# Mutating an antibody Fv against an actinomycete phosphopantetheine-binding protein

The target is a phosphopantetheine-binding protein from Actinomycetes.

Target sequence: MSVDVFAFLVDALKSMNYDTSSVTRETALGANGLELESLAVAEVSIQVEDAYGVRFDEDEAERLAMMTVGDLADEITARMGQK

Starting Fv, with its heavy chain (HC) and light chain (LC) each numbered sequentially: VH: EVQLVESGGGLVQPGGSLRLSCAASGFIFIISEMNWVRQAPGKGLEWVGEIERRSRTYTTHYAESVKGRFTISRDDSKNSLYLQMNSLKTEDTAVYYCARGKIYALFISPEVLSKAPWGQGTTVTVSS VL: DIVMTQTPLSLSVTPGQPASISCKSSQSLLSKYGVNKLNWVLQKPGQSPQRLIYEASRRASGVPDRFSGSGSGTDFTLKISRVEAEDVGVYYCMQSLEPWTFGQGTKLEIK

Modelled complex:
Amino acid sequence: MSVDVFAFLVDALKSMNYDTSSVTRETALGANGLELESLAVAEVSIQVEDAYGVRFDEDEAERLAMMTVGDLADEITARMGQK
Amino acid sequence: EVQLVESGGGLVQPGGSLRLSCAASGFIFIISEMNWVRQAPGKGLEWVGEIERRSRTYTTHYAESVKGRFTISRDDSKNSLYLQMNSLKTEDTAVYYCARGKIYALFISPEVLSKAPWGQGTTVTVSS
Amino acid sequence: DIVMTQTPLSLSVTPGQPASISCKSSQSLLSKYGVNKLNWVLQKPGQSPQRLIYEASRRASGVPDRFSGSGSGTDFTLKISRVEAEDVGVYYCMQSLEPWTFGQGTKLEIK
């Protein structure tokens, strides 16, 4: 289960002053969803790497852009501890 | 707009030193790898080296032709990339470009990936 | 090092006619995520290099659709469906799977 990671992602968005009141696991990351600014994307990416040791390669961009917040939380959970 | 601006080129004698700078804007510098590329007069493009981002401890890699003489560094607080060139040789004469390398992020929009301009270059001339 | 080989090294084309440039790599450019790390770069006379194609077949921002890239693994092709005067310059293939290496360049001229 990736509930803890989902809460982490929501908290990261709140800390950057995004309105998260409507964010659910089904909220899309891309153009029809959150539409995060480049600075916010970079900041969340840094926080995820710092907290979980998980990073995302540019070659994954197309696949990740199709994810929901819940999908991303599950992906991060699946990658935790990998070296 | 994504921009890269090189500076610090000039005329220098063999054995001398120069420090090049590259100012970046319009993208998030801290999550990007950065590269130096050069072009000698009338020649093709030659990769000089790269520097990885902070979480990779700023690891650097160099072309064999410059190892031990050139050092790449970056200052993420200034969105700036540097090339320290020591023990310069006449064959180091070239236009030097900086260019953005790989990006590491949560997700990257297609618009960001489609935009990877090169700088305008700065000319280094090594001659006696 | 991954060696990149371009053919031809020089190309003279009548305006309105197609052009094709081949690039071969000494080893596969397919990343572990299934992406071909092959780029095409154009340097117009007196200008800095500009990226035309990334990931073997994706056009960079602002690049006309008469430019197309194809290929996978070790064999890649850049095509210009109808050459225009502004297309003059030197075309480089470049791999970005490892520390960057470039092809020798292909000089395109108008007849």

All structures and binding outcomes here are computed predictions, with no experimental measurements behind them.

## HC S55A

HC S55A, in CDR-H2, is predicted to boost binding over the starting design. The serine hydrogen-bonds to target E49, whereas alanine simply rests against that glutamate. A hydrogen bond must repay the cost of stripping water from both partners, and this one may not. The variant becomes the current lead.

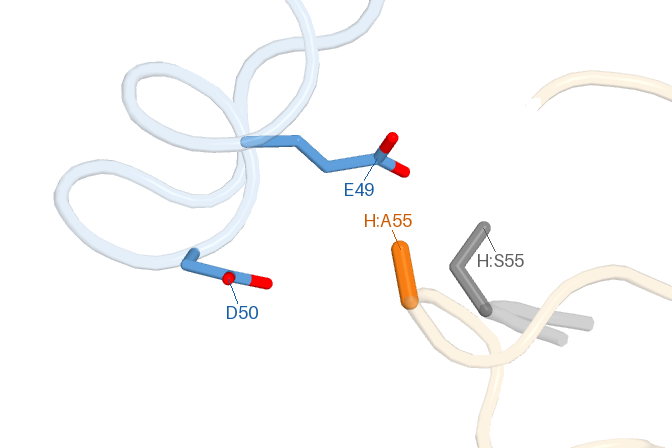
HC S55A beside target E49 and D50, with the old side chain gray, the new one orange and target residues blue. Throughout, dashed lines are the polar contacts of just the one model drawn; the discussion ignores those that don't recur across predictions.

## HC I103K

With HC I103K, in CDR-H3, computed binding goes down. The isoleucine holds target E58 through backbone hydrogen bonds. Lysine keeps these and adds a salt bridge to the same glutamate, while HC F107 gains contact with target A61. These contacts look favorable and do not explain the loss. The current lead keeps isoleucine.

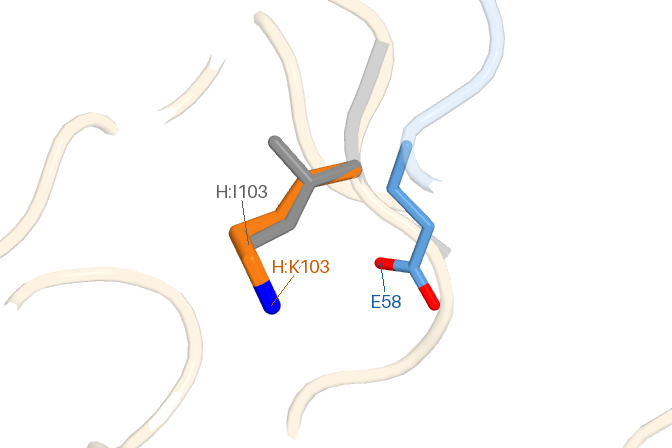
HC I103K next to target E58.

## HC K102H/L106M

The CDR-H3 pair HC K102H/L106M leaves predicted binding about the same. Histidine replaces the lysine's salt bridge to target D57 with a hydrogen bond. Methionine keeps the leucine's contacts with target S45, F56 and L72 and also reaches V41 and V44. Each new residue seems to do much the same job as the old, and neither is carried forward.

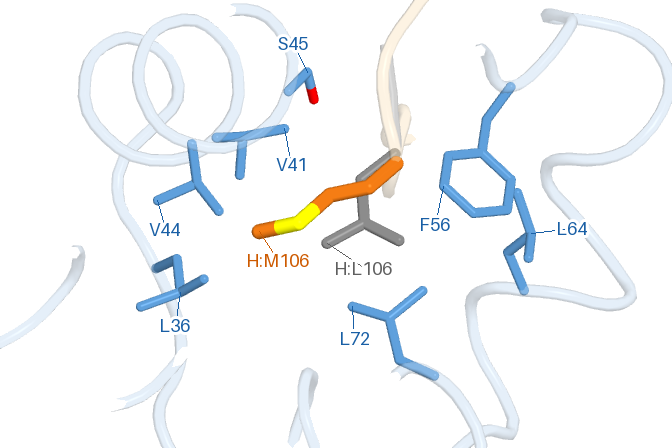
HC L106M among target V41, V44, S45, F56 and L72.

## HC R56W/G101N

HC R56W/G101N underperforms the current lead in silico. In CDR-H2, tryptophan removes a positive charge near target R55 and lies against that arginine. HC residue 101 only grazes target E58 before and after, but its CDR-H3 neighbors suffer: HC K102 sits less snugly on target D57, and HC I103 loses its backbone pairing with target E58. That loosening may outweigh the relief of repulsion, though either mutation could cause it. Both are dropped.

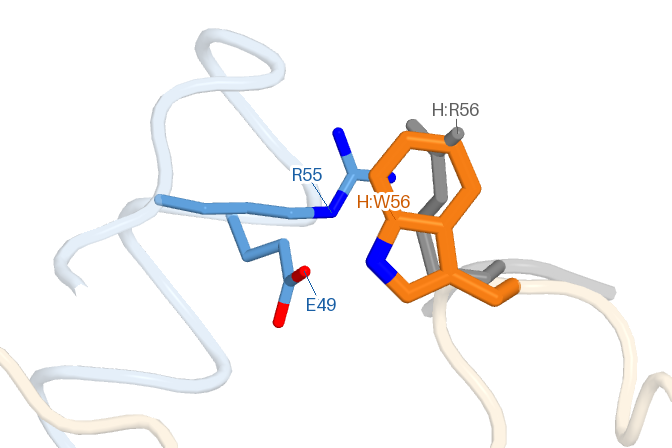
HC R56W near target E49 and R55.

## HC S32A/A55S

HC S32A/A55S is expected to reduce affinity. HC residue 32, in CDR-H1, has no lasting contact with the target in either form. The restored serine at HC 55 regains its hydrogen bond to target E49, to no apparent benefit. This agrees with the earlier preference for alanine, although an indirect effect of HC S32A cannot be excluded. The current lead stands.

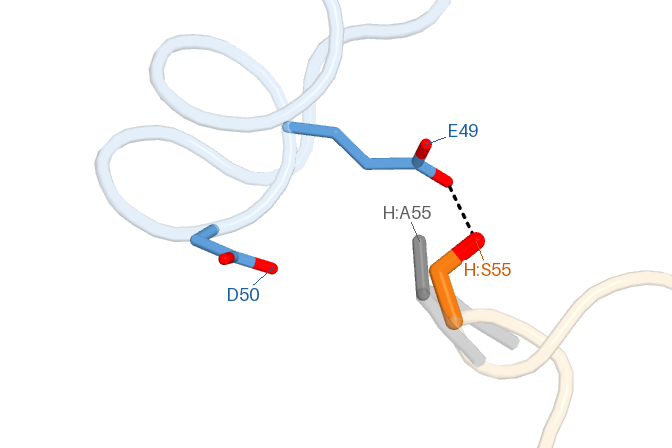
HC A55S beside target E49 and D50.

## HC I28L/I108V with LC Y33Q

Combining HC I28L/I108V with LC Y33Q gives a predicted loss. In CDR-H1, HC I28 spans target S38, L39 and A42, but leucine reaches only S38. The shorter valine at HC 108 leaves target E58 and just brushes A61. In CDR-L1, glutamine keeps the tyrosine's contacts with target D59 and E60 but loses D57. All three sites cover less of the target, so none can be singled out, and none of the mutations is kept.

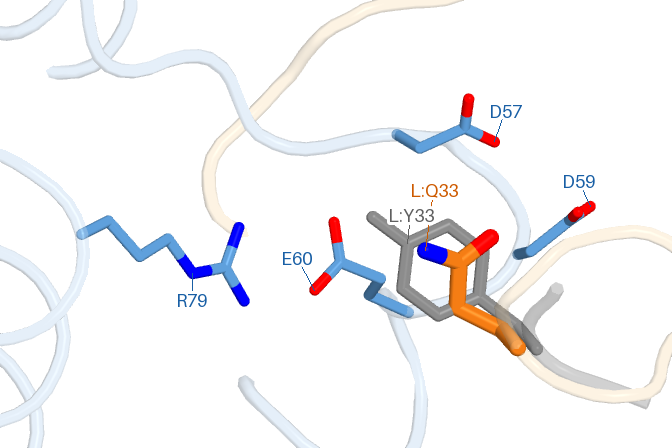
LC Y33Q with target D57, D59, E60 and R79.

## HC R56G/A105M with LC K37R

Computed binding goes up sharply with HC R56G/A105M and LC K37R. Glycine removes the positive charge beside target R55, and its backbone hydrogen-bonds to target D50. The surrounding CDR-H2 salt bridges reorganize: HC E52 pairs with target R55, HC R53 moves from target E49 to D50, and HC R54 does the reverse.

Methionine keeps the alanine's backbone bond to target F56 and extends a flexible, nonpolar side chain over the helical target residues S38, V41 and A42. LC R37 bridges target E58 and D59, as the lysine did. Better charge matching and added burial are both plausible causes, and all three mutations enter the current lead.

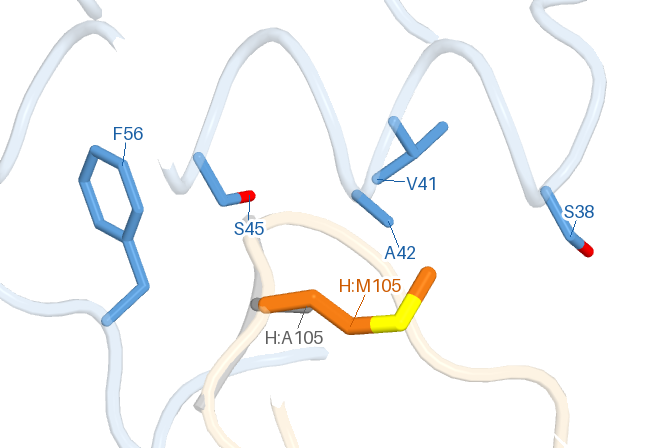
HC A105M with target S38, V41, A42, S45 and F56.

## HC I31V with LC S96D

HC I31V with LC S96D outperforms the current lead in silico. In CDR-H1, the isoleucine touches target I46, while the smaller valine meets both A42 and I46, suggesting a neater fit against the helix. LC residue 96, in CDR-L3, makes no steady contact either way, and HC K102 loses some close contact with target D57. The mutations' contributions cannot be separated, and both join the current lead.

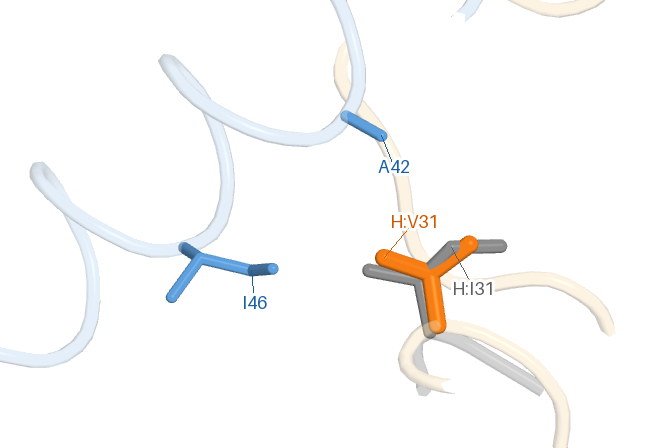
HC I31V against target A42 and I46.

## HC Y104F

HC Y104F makes essentially no difference to computed binding. Either ring at this CDR-H3 position lies against target R55 and D57, so the tyrosine hydroxyl appears dispensable. The current lead retains tyrosine.

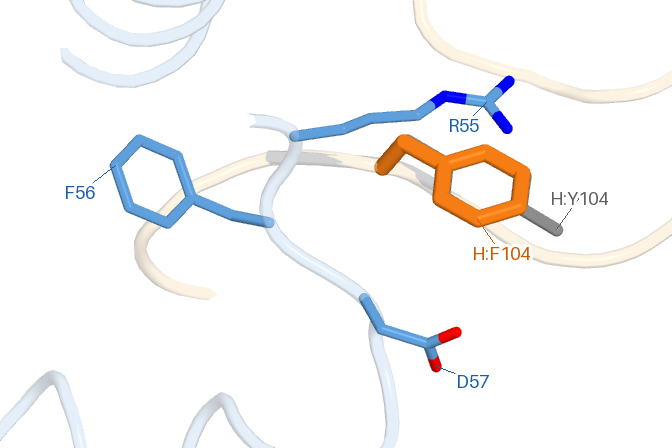
HC Y104F alongside target R55, F56 and D57.

## HC E52Y/G56N

HC E52Y/G56N is predicted to diminish binding. Tyrosine gives up the glutamate's salt bridge to target R55 and finds no stable partner. Asparagine loses the glycine's backbone bond to target D50 and only skims E49 and R55. HC R53 also shifts from target D50 back to E49, close to the like charge of target R55. Together the mutations seem to undo the CDR-H2 charge arrangement, and both are discarded.

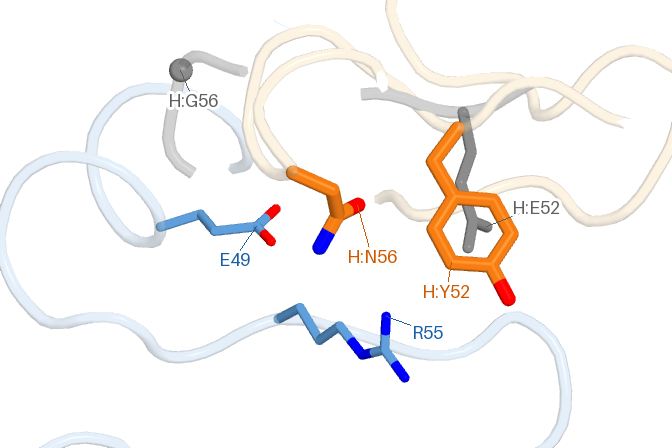
HC E52Y/G56N near target E49 and R55, with the old binder laid onto the new pose.

## HC I108W with LC R37Y

A large predicted loss follows from HC I108W with LC R37Y. Tryptophan touches target E58 and A61, as isoleucine does. Tyrosine, however, offers a hydrogen bond to target D59 in place of the arginine's salt bridges to E58 and D59.

CDR-H3 also loses the HC K102 salt bridge to target D57 and the backbone pairings of HC I103 and M105 with target E58 and F56. Lost charge at this acidic patch, a bulky ring displacing the loop, or both could be responsible. The current lead is unchanged.

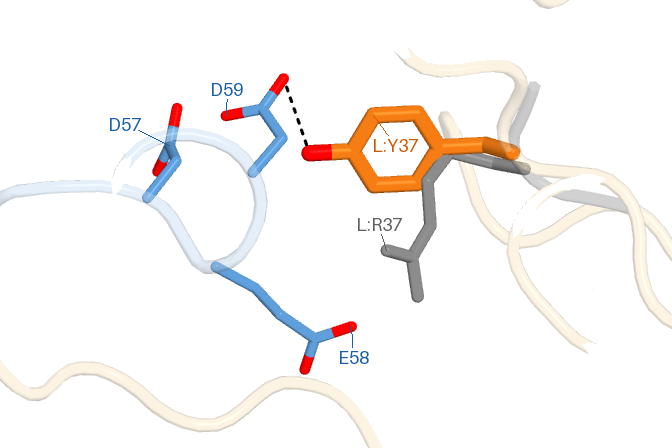
LC R37Y facing target D57, E58 and D59.

## HC M105A/K115R with LC R37K

Computed binding goes down with HC M105A/K115R and LC R37K. Alanine preserves the backbone bond to target F56 but gives up the methionine's contacts with target S38, V41 and A42. LC K37 still bridges target E58 and D59, and HC residue 115 has no steady target partner in either form. Losing the methionine is the most visible explanation, though this variant does not isolate it. None of these mutations is kept.

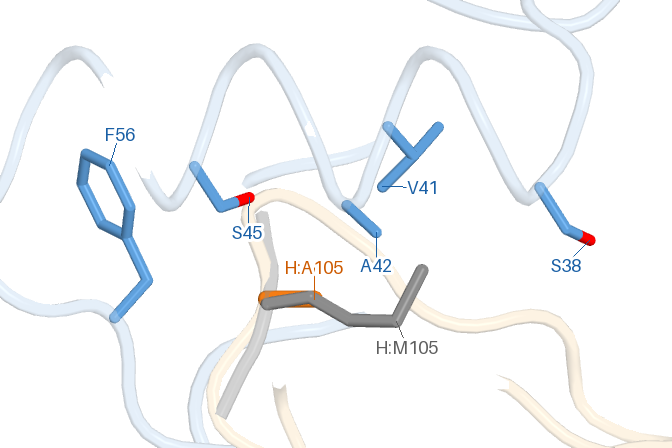
HC M105A with target S38, V41, A42, S45 and F56.

## HC V31Y/L113A

HC V31Y/L113A is expected to reduce affinity greatly. Tyrosine trades the valine's contact with target A42 for S45, stays on I46, and hydrogen-bonds to E49 and the helix backbone. Alanine at HC 113, in CDR-H3, no longer reaches target E58. In addition, HC I28 loses target L39 and HC I108 loses target A61. The new hydrogen bonds apparently cannot make up for poorer nonpolar contact in both loops, and the pair is dropped.

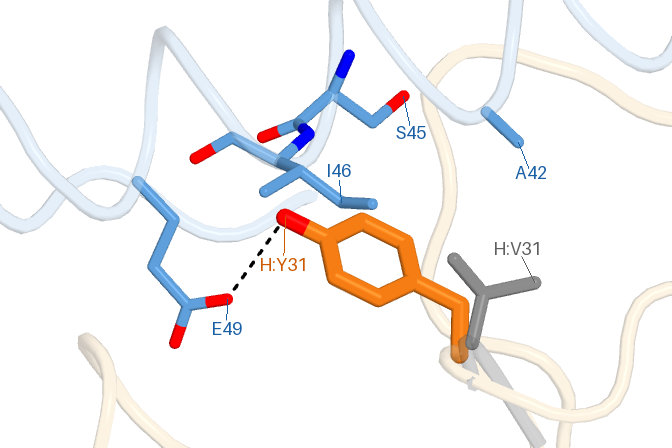
HC V31Y with target A42, S45, I46 and E49.

## HC A55S

On its own, HC A55S underperforms in silico. In the current lead, the alanine's backbone hydrogen-bonds to target E49, while serine makes no persistent contact. HC R53 again moves from target D50 to E49, near target R55, and HC I28 loses target L39. Even a small hydroxyl seems able to alter how this loop sits, so alanine stays.

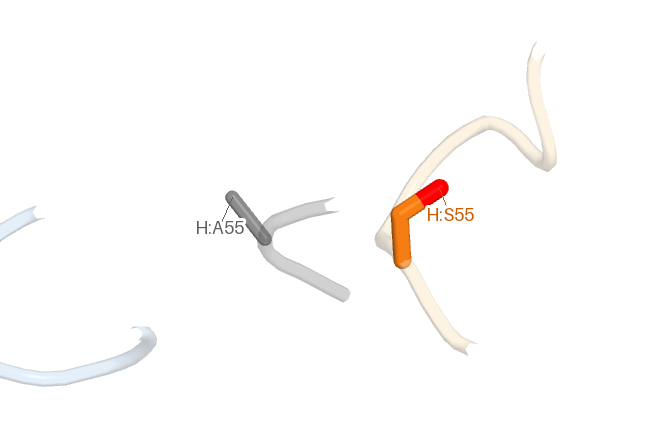
HC A55S, with the old binder laid onto the new pose and no target residue near enough to draw.

## HC L106H with LC V35R

Pairing HC L106H with LC V35R is predicted to diminish binding. The leucine nestles among target F56, L64 and L72. Histidine loses L64, gains V41 and V44, and adds a hydrogen bond to target S45, while neighboring HC M105 loses its backbone bond to target F56. In CDR-L1, arginine stays against target D59 and adds a salt bridge to E62. Burying a polar ring in a hydrophobic pocket is a plausible cost, but the arginine may contribute too. Neither is adopted.

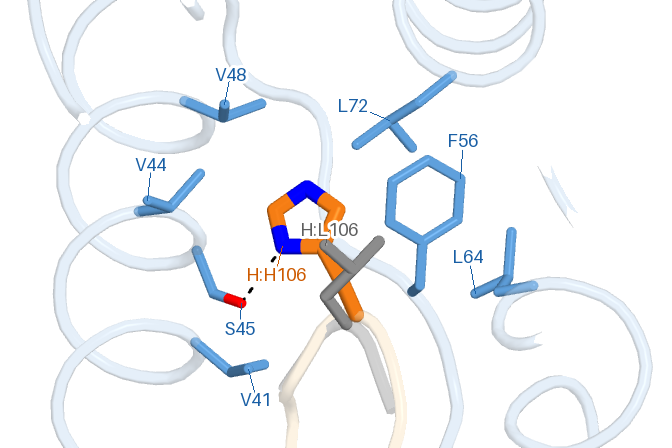
HC L106H among target V41, V44, S45, F56, L64 and L72.

## HC A55S with LC V35Y

HC A55S with LC V35Y brings a predicted loss. This time serine keeps the backbone bond to target E49 and also bonds to that residue's main chain. Tyrosine preserves the valine's contact with target D59 and hydrogen-bonds to E62. The added contacts do not account for the result, although it matches the other comparisons of serine with alanine at HC 55. The current lead stands.

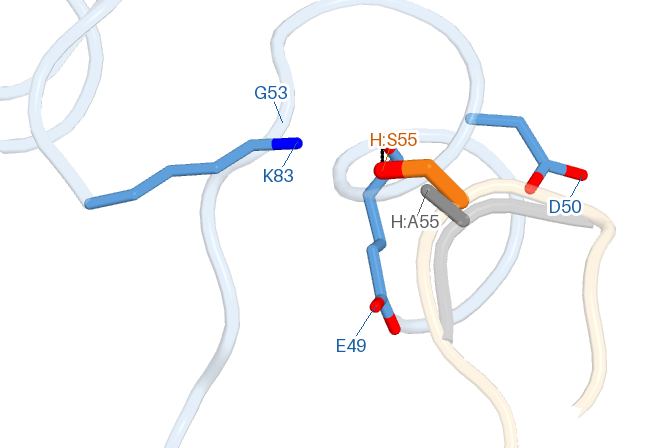
HC A55S with target E49, D50, G53 and K83.

## HC K102H

HC K102H alone performs about as well as the current lead in silico. Histidine exchanges the salt bridge to target D57 for a hydrogen bond and close contact, and it still touches target E58. A polar partner for D57 thus seems sufficient without a full positive charge. Lysine is retained.

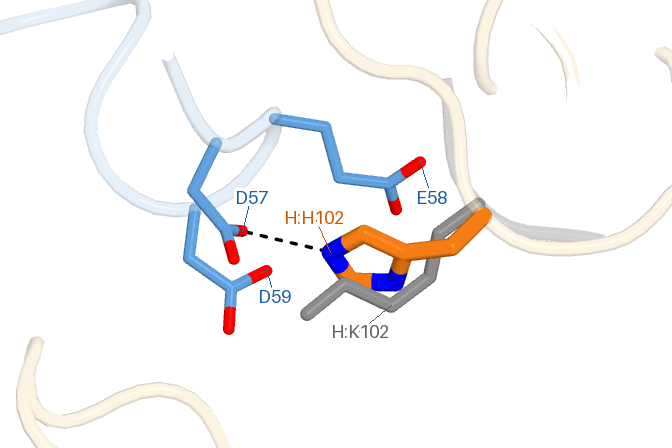
HC K102H beside target D57, E58 and D59.

## HC K102Y/F107L with LC Y33P

With HC K102Y/F107L and LC Y33P, computed binding goes down steeply. Tyrosine at HC 102 touches target E58 but loses D57. Proline at LC 33 also loses target D57, along with the hydrogen bond to E60. Leucine at HC 107 meets the same target residues as phenylalanine: L29, V41 and A65. Farther away, the salt bridges from HC E52 to target R55 and from HC R53 to target D50 disappear. Leaving D57 without these partners may matter, but no single mutation can be blamed, and all are dropped.

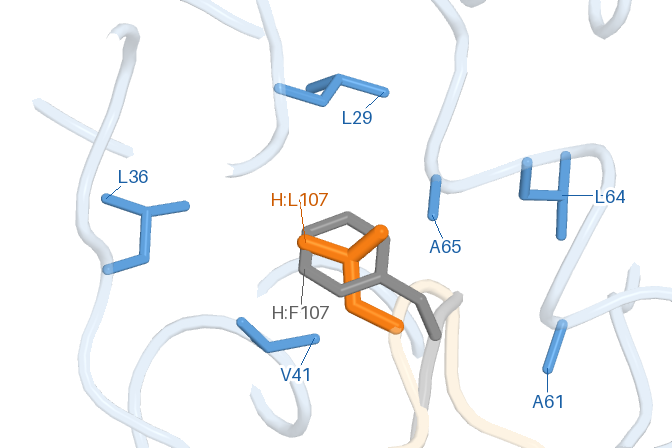
HC F107L among target L29, L36, V41, A61, L64 and A65.

## The final design and what the target favors

The best design overall carries HC I31V/S55A/R56G/A105M and LC K37R/S96D. It far outperforms the starting Fv in silico, and its interface is predicted with confidence.

Final sequence: VH: EVQLVESGGGLVQPGGSLRLSCAASGFIFIVSEMNWVRQAPGKGLEWVGEIERRAGTYTTHYAESVKGRFTISRDDSKNSLYLQMNSLKTEDTAVYYCARGKIYMLFISPEVLSKAPWGQGTTVTVSS VL: DIVMTQTPLSLSVTPGQPASISCKSSQSLLSKYGVNRLNWVLQKPGQSPQRLIYEASRRASGVPDRFSGSGSGTDFTLKISRVEAEDVGVYYCMQDLEPWTFGQGTKLEIK

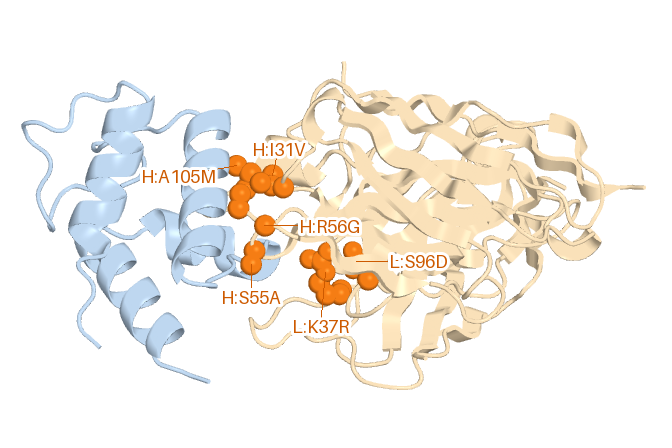
The final complex, with the target pale blue, the binder pale orange and side chains that differ from the start as orange spheres.

On the target's nonpolar helical surface, the predictions favor hydrophobic side chains of fitting size. In CDR-H3, HC M105 covers target S38, V41 and A42, HC L106 sits among F56, L64 and L72, and HC F107 meets L29, V41 and A65. Aliphatic HC I28, V31, I108 and L113 complete the fit, while backbone bonds from HC I103 and M105 tie the loop to target E58 and F56.

Along the acidic stretch from target D57 to E60, they favor positive or hydrogen-bonding partners: lysine or histidine at HC 102, a basic residue at LC 37 and tyrosine at LC 33. HC 104 accepts tyrosine or phenylalanine. Around target E49, D50 and R55, they favor small HC A55 and G56, with HC E52 and R53 each facing an opposite charge.

The clearest things to avoid are serine at HC 55 and lysine at HC 103, each a predicted loss on its own. Combined variants also argue, less directly, against large rings at HC 31 or 108, a polar residue at HC 106 and removing the charge at HC 52 or LC 37. An extra hydrogen bond or salt bridge is by itself a poor guide to a predicted gain, especially when existing nonpolar contacts or backbone pairings are lost.